# Tuning a minibinder against a CheW-like domain

The starting design is a 69-residue helical minibinder that rests its second and third helices against its target, a CheW-like domain-containing protein from Moraxellaceae.

Target sequence: MAARGFIELLRLADYGRQRQQGGQENQNTRWSGIAFRFAGYQFVAPLGEVAEVMPVPGSTTIPSAKSWMRGLANVRGRLLPLTDLALFLDLPETEVTRLSKVMIVDQPTNYGGVIVDQVMGIHHFNKQSYFSSNAQLPDALAQYTSGYFERHGQQWHVFLFSKLIQDQAYLNASA

Starting binder: MVEELRELIREVEDDPYIEPRNKRNLLRHLRLVLEAIIRGEATEEDLRRPQKFVQEIKDEALRKYRAAQ

Folding the sequences together gives this model.
């Protein structure tokens, strides 16, 4: 499952290079991902990157100033660590609301949940609208993205949860 | 409080029914709570909550084991 999302991202990057080099593709191809909002920005995650989306569950918390490890939740018998993405990235704190969701990443080496502000479901994009550079994000967010789609005057940044969970969230849990 | 949480960690380590992935995540969580207690950053309620959570997980794991027999 996760490998499929990575392969699709590589194909998207290759398509962007061909277009930038003036090459032409006769195929109008569609790319699909899970659309979500976070910190005032719009993102889309490759389908293979997210195993499940659910409402924010109840959790047992950690009594510590390192509060981006929000806690541990029992989700149908699996214990899910929850990360507050805003606090992890040292961004302005956002409140968990009725619209908030947990995006569950389930990989062989890592299982975790990331709280985001809203999930809008699966969105479809034209690969011709993909641009491989990210200029309109804070560095804290841009490090986990790979280009964006432009649609109806809005940018949808491609977010890679696999990069996030391999980075600071799980290495700093013991700090 | 420190000794009580150390006992709780041993209780989880020794439990034969908690699924290994869950045990790993639960132990990681408890060790973070222990660090907070050692730093003087925790209250009695912060000990009670993990105690209750562990008991619920142990009971659930045993029920699943028995249902699969």
């Amino acid at each position: 499952m996760a490998a499929r999302g990575f392969i699709e991202l590589l194909r998207l990057a290759d398509y962007g290079r061909q277009r930038q080099q003036g090459g032409q593709e006769n195929q109008n191809t569609r790319w699909s991902g899970i659309a979500f909002r976070f910190a005032g920005y719009q993102f889309v995650a490759p389908l293979g990157e997210v195993a499940e989306v659910m409402p924010v569950p109840g959790s047992t918390t950690i009594p510590s100033a390192k509060s981006w490890m929000r806690g541990l939740a029992n989700v149908r018998g699996r214990l899910l660590p929850l990360t507050d993405l805003a606090l992890f990235l040292d961004l302005p704190e956002t409140e968990v609301t009725r619209l908030s969701k947990v995006m569950i990443v389930d990989q062989p080496t890592n299982y975790g949940g990331v709280i985001v502000d809203q999930v809008m479901g699966i969105h479809h994009f034209n690969k011709q609208s993909y641009f491989s550079s990210n200029a309109q994000l804070p560095d804290a967010l841009a490090q986990y993205t790979s280009g964006y789609f432009e649609r109806h005057g809005q940018q949808w940044h491609v977010f890679l949860f696999s990069k996030l969970i391999q980075d600071q969230a799980y290495l700093n849990a013991s700090a | 409080m420190v000794e009580e949480l150390r006992e709780l960690i041993r209780e989880v380590e020794d439990d034969p029914y908690i699924e290994p992935r869950n045990k790993r995540n639960l132990l990681r969580h408890l060790r973070l709570v222990l660090e907070a207690i050692i730093r003087g950053e925790a209250t009695e309620e912060d000990l009670r909550r993990p105690q209750k959570f562990v008991q619920e997980i142990k009971d659930e794991a045993l029920r699943k084991y028995r249902a699969a027999q």

On helix 2, binder N22 and N25 hydrogen-bond to the target's backbone, while L26, H29 and L32 cover a largely hydrophobic patch around target I62, L72 and L79. Binder V33, A36, A42 and D46 gather around target P63. Helix 3 adds packing from F53 and I57, and hydrogen bonds from R49 and E60.

All structures and mutation effects here come from computer prediction, not measurement. Each candidate mutates the reference, meaning the best binder so far, and is compared with it.

## Candidate 1: H29Q

Problem: What happens when a flexible glutamine replaces the histidine ring in the middle of helix 2?

Solution: H29Q underperforms in silico. Histidine touches target T60, I62, G71 and L72, whereas glutamine keeps only I62 and L72. Binder L32, A42 and F53 also lose contacts, suggesting that a slim polar side chain fills this spot less well than a ring.

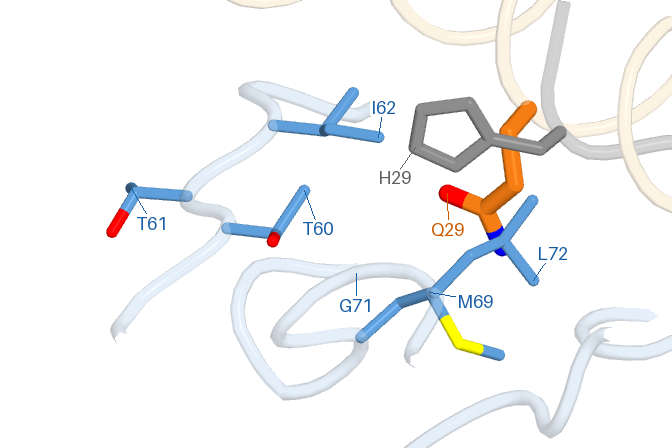
H29Q near target T60, I62 and L72, with the old side chain gray, the new one orange and target residues blue. Each close-up shows one of several predicted models, with close polar atoms joined by dashes; some don't hold up in repeat predictions, and the text doesn't count them.

## Candidate 2: R28L/E60S

Problem: How does the binder fare with leucine at 28 on helix 2 and serine at 60 on helix 3?

Solution: Predicted binding is weaker. R28 rests against target A173, which leucine only grazes, and the short serine loses E60's hydrogen bond to target N74. Binder R21 and R24 gain hydrogen bonds, but N22, H29 and A42 lose packing. Either mutation could be responsible.

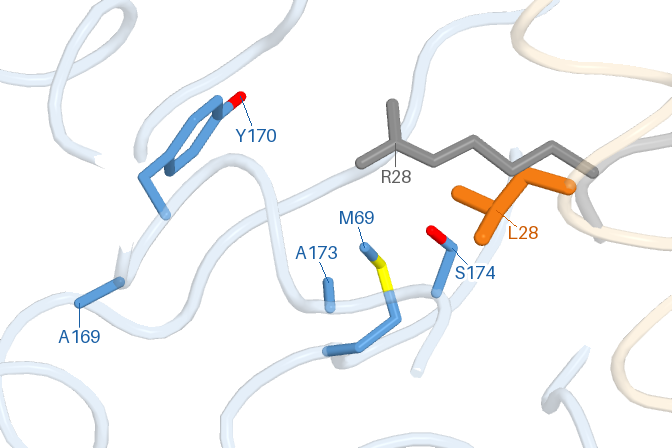
R28L beside target M69, Y170 and A173.

## Candidate 3: N22E/H29L

Problem: What do an acid at 22 and a leucine at 29 do to helix 2?

Solution: The predicted effect is strongly negative, and the binder has no reliable placement. N22 normally hydrogen-bonds to the backbone of target G77 and L79. Glutamate is longer and cannot donate such bonds, a plausible cause, but the ring at 29 disappears at the same time.

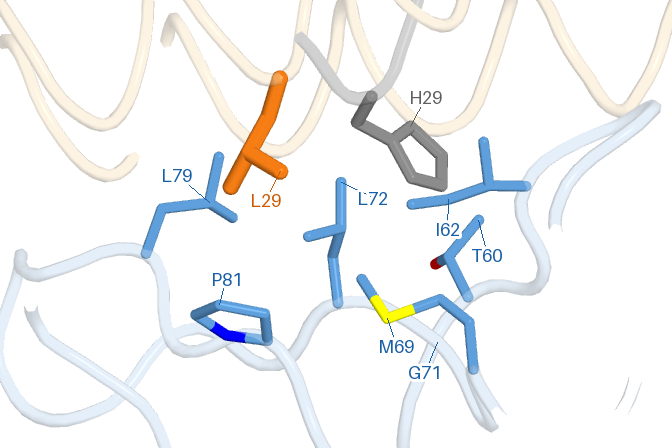
H29L with target T60, I62, L72 and L79.

## Candidate 4: D59E/E60Q

Problem: Does it matter if helix 3 gets a longer acid at 59 and a neutral amide at 60?

Solution: The pair outperforms in silico and becomes the reference. Q60 keeps the hydrogen bond to target N74 and adds one to the backbone of target G77, probably because an amide can donate as well as accept. Position 59 makes no stable contact either way. That points toward E60Q, although neither mutation is tested alone.

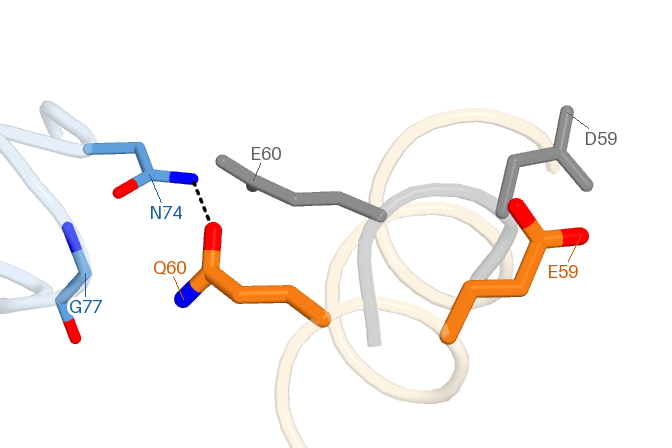
D59E and E60Q, shown with target N74 and G77.

## Candidate 5: R21Y/R28F

Problem: What follows from exchanging two helix 2 arginines for aromatic residues?

Solution: Computed binding drops sharply. Both arginines only brush the target in this reference. Y21 now lies against target Y111, and F28 against target M69 and S174, but binder N25 loses its backbone hydrogen bond to target L79 and its contact with P81. The rings may gain their contacts at the expense of the helix's fit.

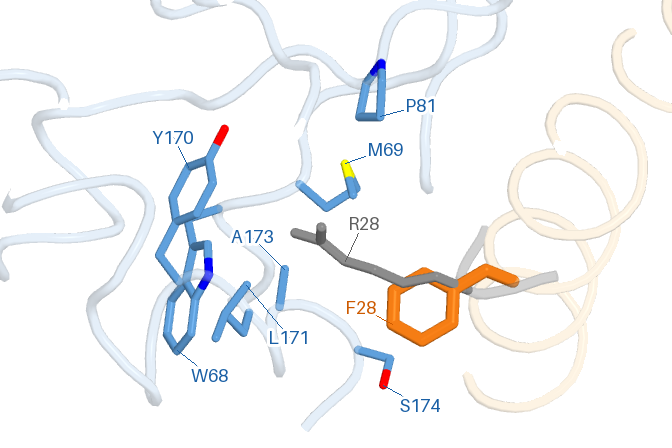
R28F among target W68, M69, A173 and S174.

## Candidate 6: E19I

Problem: What is the effect of isoleucine in place of glutamate in the loop before helix 2?

Solution: E19I is predicted to weaken binding. Neither residue holds a consistent contact with the target, so the contacts do not explain the result.

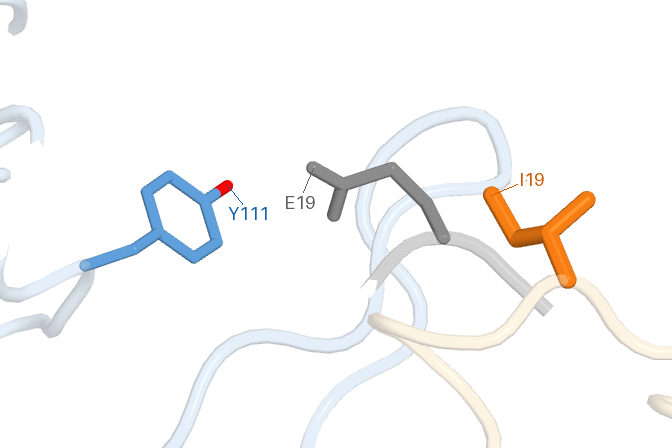
E19I, shown with target Y111.

## Candidate 7: R28F

Problem: How does phenylalanine at 28 behave when R21 stays in place?

Solution: Predicted binding is weaker, though less so than with R21Y/R28F, suggesting that tyrosine adds to that pair's loss. Arginine skims target W68, M69, P81 and A173, while phenylalanine settles on M69. The contacts reveal no clear penalty, but this extra hydrophobic packing is evidently not enough.

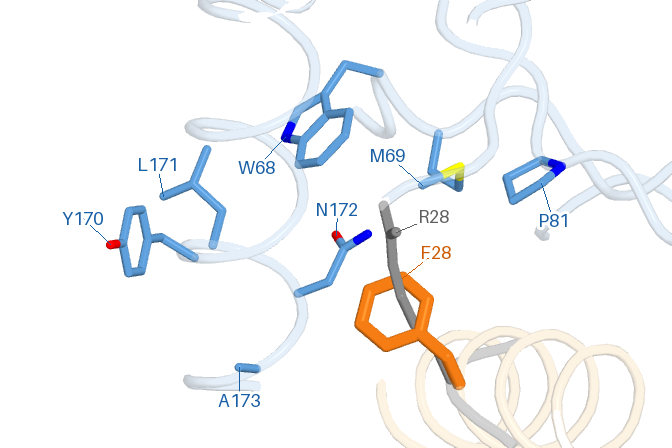
R28F near target W68, M69, P81 and A173.

## Candidate 8: A36V

Problem: What does a slightly larger side chain do late in helix 2?

Solution: Computed binding is essentially unchanged, and the reference keeps alanine. Both residues sit against target P63, so there appears to be room for valine but little for it to gain.

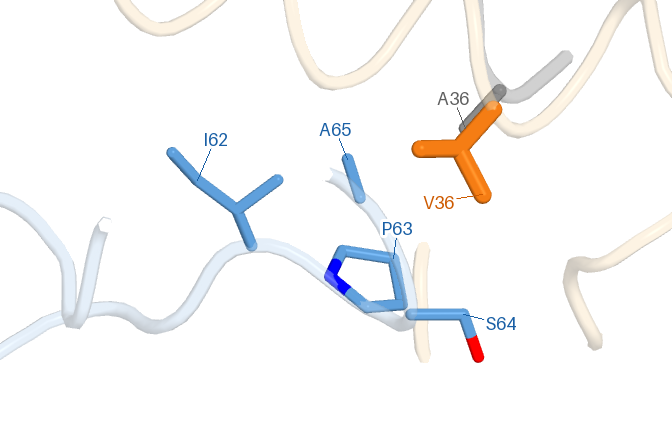
A36V next to target I62, P63, S64 and A65.

## Candidate 9: N22E/E41D

Problem: What if glutamate at 22 comes with a shorter acid in the loop between helices 2 and 3?

Solution: This candidate underperforms badly in silico, with no dependable binding pose. In the reference, N22 bonds to the backbone of target G77 and L79, and E41 to target S64. A second collapse involving N22E casts suspicion on it, though E41D may contribute.

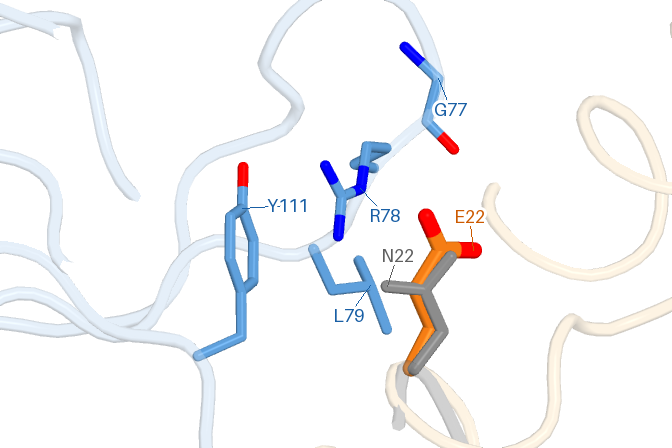
N22E with target G77, R78, L79 and Y111.

## Candidate 10: L26W/L32V

Problem: How does helix 2 respond when one leucine grows and another shrinks?

Solution: Predicted binding is far weaker, and the binder's position becomes uncertain. L26 normally fits against target L72 and L79, and L32 against target I62 and M69. Tryptophan may crowd the first site or valine fall short of the second; the pair cannot tell us which.

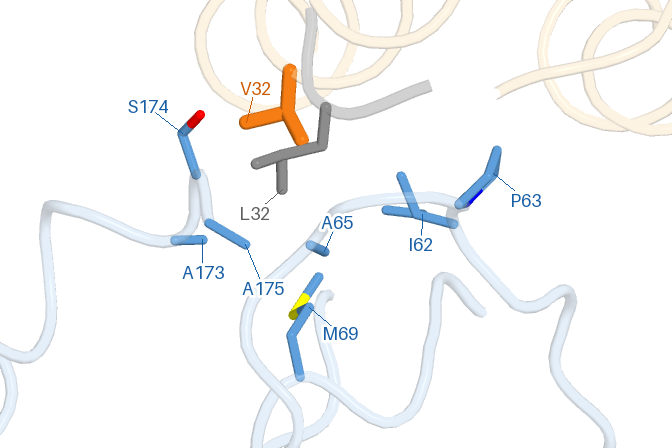
L32V near target I62, P63 and M69.

## Candidate 11: N22M/R49S

Problem: What comes of methionine at 22 on helix 2 together with serine at 49 on helix 3?

Solution: The predicted effect is severely negative, with no trustworthy docking. Methionine cannot reproduce N22's hydrogen bonds to the target backbone, and serine is probably too short for R49's bond to target T61. Every replacement of N22 has now accompanied a lost pose, but always alongside another mutation.

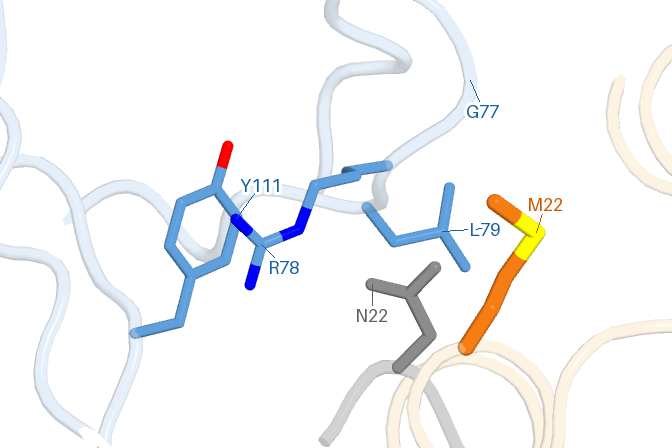
N22M beside target G77, R78 and L79.

## Candidate 12: A42E

Problem: What does glutamate do in place of alanine in the loop before helix 3?

Solution: Computed binding goes down steeply, and the binder shifts. Alanine nestles against target P63, while glutamate merely grazes target A65. Binder F53 picks up target I62, but H29, L32 and A36 lose their contacts with target T60, I62 and P63, respectively. A long, charged side chain seems a poor match for this close approach to proline.

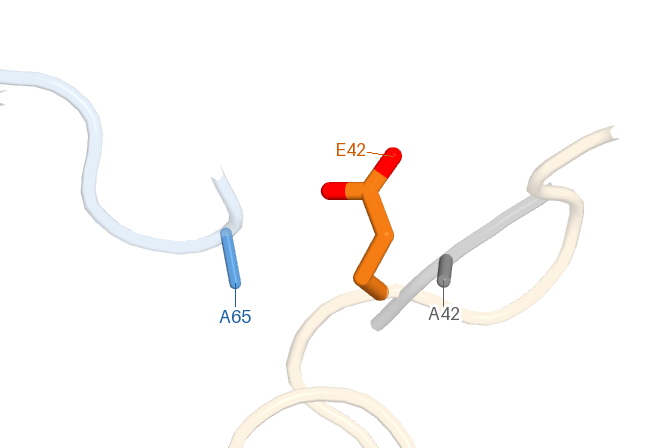
A42E near target A65, with the old binder superimposed on the new pose.

## Candidate 13: V33Q/E41Y

Problem: How does the design fare with glutamine at 33 on helix 2 and tyrosine at loop position 41?

Solution: The pair is predicted to weaken binding greatly. Q33 has little of valine's packing on target P63, and Y41 loses the hydrogen bond to target S64. The binder slides toward target S64 and A65, giving up contacts with T60, I62 and P63. Either mutation could drive the move.

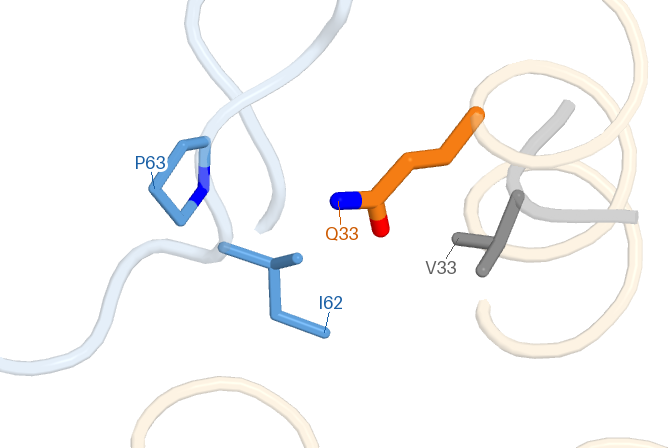
V33Q next to target I62 and P63.

## Candidate 14: L26R

Problem: What happens when arginine replaces leucine at 26 on helix 2?

Solution: Predicted binding is much weaker, and no convincing pose remains. L26 sits on target L72 and L79, whose hydrocarbon side chains offer nothing to offset a buried charge. This single mutation suggests that the site needs a nonpolar partner.

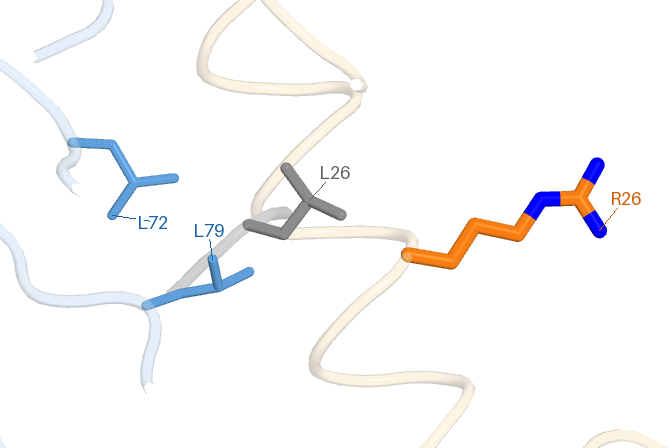
L26R with target L72 and L79, the variant superimposed on the earlier design's pose.

## Candidate 15: H29F

Problem: What changes when the histidine at 29 on helix 2 becomes phenylalanine?

Solution: Computed binding goes up substantially, and H29F joins D59E/E60Q in the reference. Phenylalanine touches the same target residues, T60, I62 and L72, while binder F53 loses a contact with target N74. The gain therefore probably reflects better chemistry: a nonpolar ring suits this patch more than a polar ring does, and more still than glutamine.

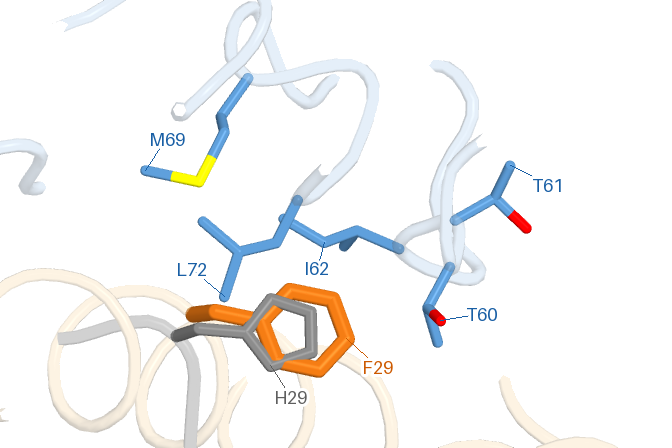
H29F against target T60, I62 and L72.

## Candidate 16: V33T/F53Y

Problem: What is the effect of introducing hydroxyl groups at 33 on helix 2 and 53 on helix 3?

Solution: The candidate underperforms by a wide margin in silico. T33 loses valine's contact with target P63. Y53 gains a hydrogen bond to target T60 but leaves target L72, as does binder L26, and binder R21 and N22 let go of target Y111. The new bond apparently cannot repay these losses, though the two mutations are not separated.

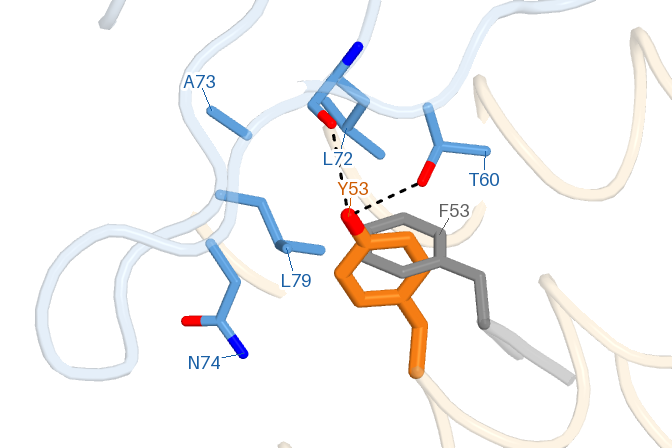
F53Y among target T60, L72, N74 and L79.

## Candidate 17: R21Q/R28I

Problem: What if the arginines at 21 and 28 on helix 2 become glutamine and isoleucine?

Solution: Predicted binding is stronger, and both mutations are kept. In the reference, R21 forms a salt bridge with target D106 and touches Q107 and T109 through Y111. Q21 retains Y111 and hydrogen-bonds to target R78, a neighbor that would tend to repel arginine.

I28 trades a backbone hydrogen bond to target Y170 for packing on N172, while keeping M69. Binder L32 gains target W68, and N22 exchanges a bond to target Y111 for contact with R78. Neither mutation can take the credit alone.

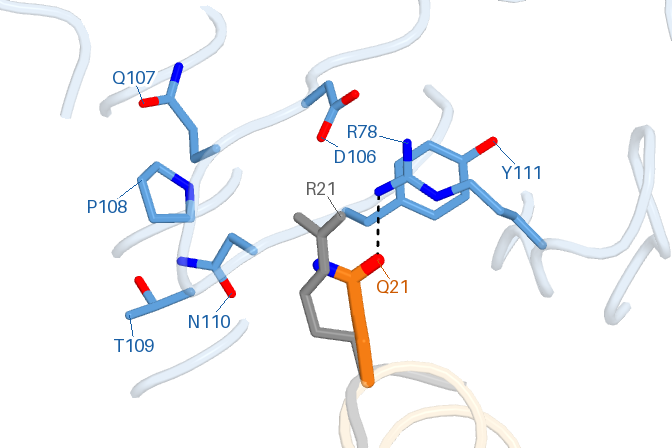
R21Q with target R78, D106 and Y111.

## The resulting design

The best design overall carries R21Q/R28I/H29F/D59E/E60Q. It far outperforms the starting binder in silico, and its interface is predicted with confidence.

Final binder: MVEELRELIREVEDDPYIEPQNKRNLLIFLRLVLEAIIRGEATEEDLRRPQKFVQEIKEQALRKYRAAQ

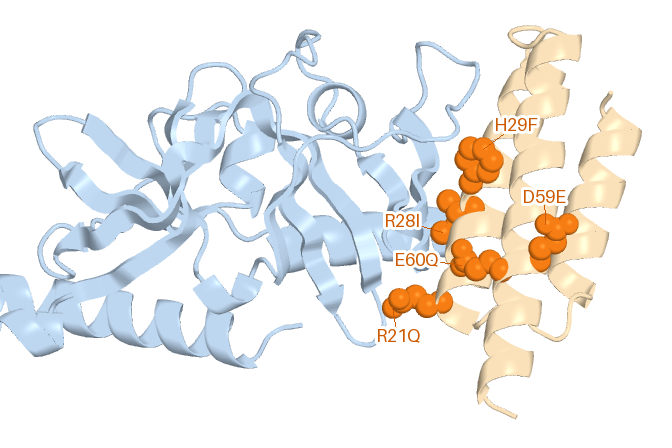
The final complex, with the target pale blue, the binder pale orange and the mutated side chains as orange spheres.

## What this target wants

The predictions favor a nonpolar center over target I62, M69, L72 and L79, supplied by binder L26, F29, L32, F53 and I57. Phenylalanine at 29 gives the clearest single gain. Glutamine there, or arginine at 26, lowers computed binding.

Around target P63, they favor compact nonpolar residues: valine at 33, alanine or valine at 36, and alanine at 42. Avoid glutamate at 42 and, on the evidence of paired mutations, polar residues at 33.

Along target N74 to L79, the favored designs use neutral amides. N22 and N25 bond to the backbone, Q21 reaches R78, and Q60 links N74 and G77. Much of this support also comes from pairs, as does that for isoleucine at 28, where phenylalanine is unfavorable. A new contact is not in itself a predicted gain, especially when it comes at the cost of the backbone hydrogen bonds or the central packing.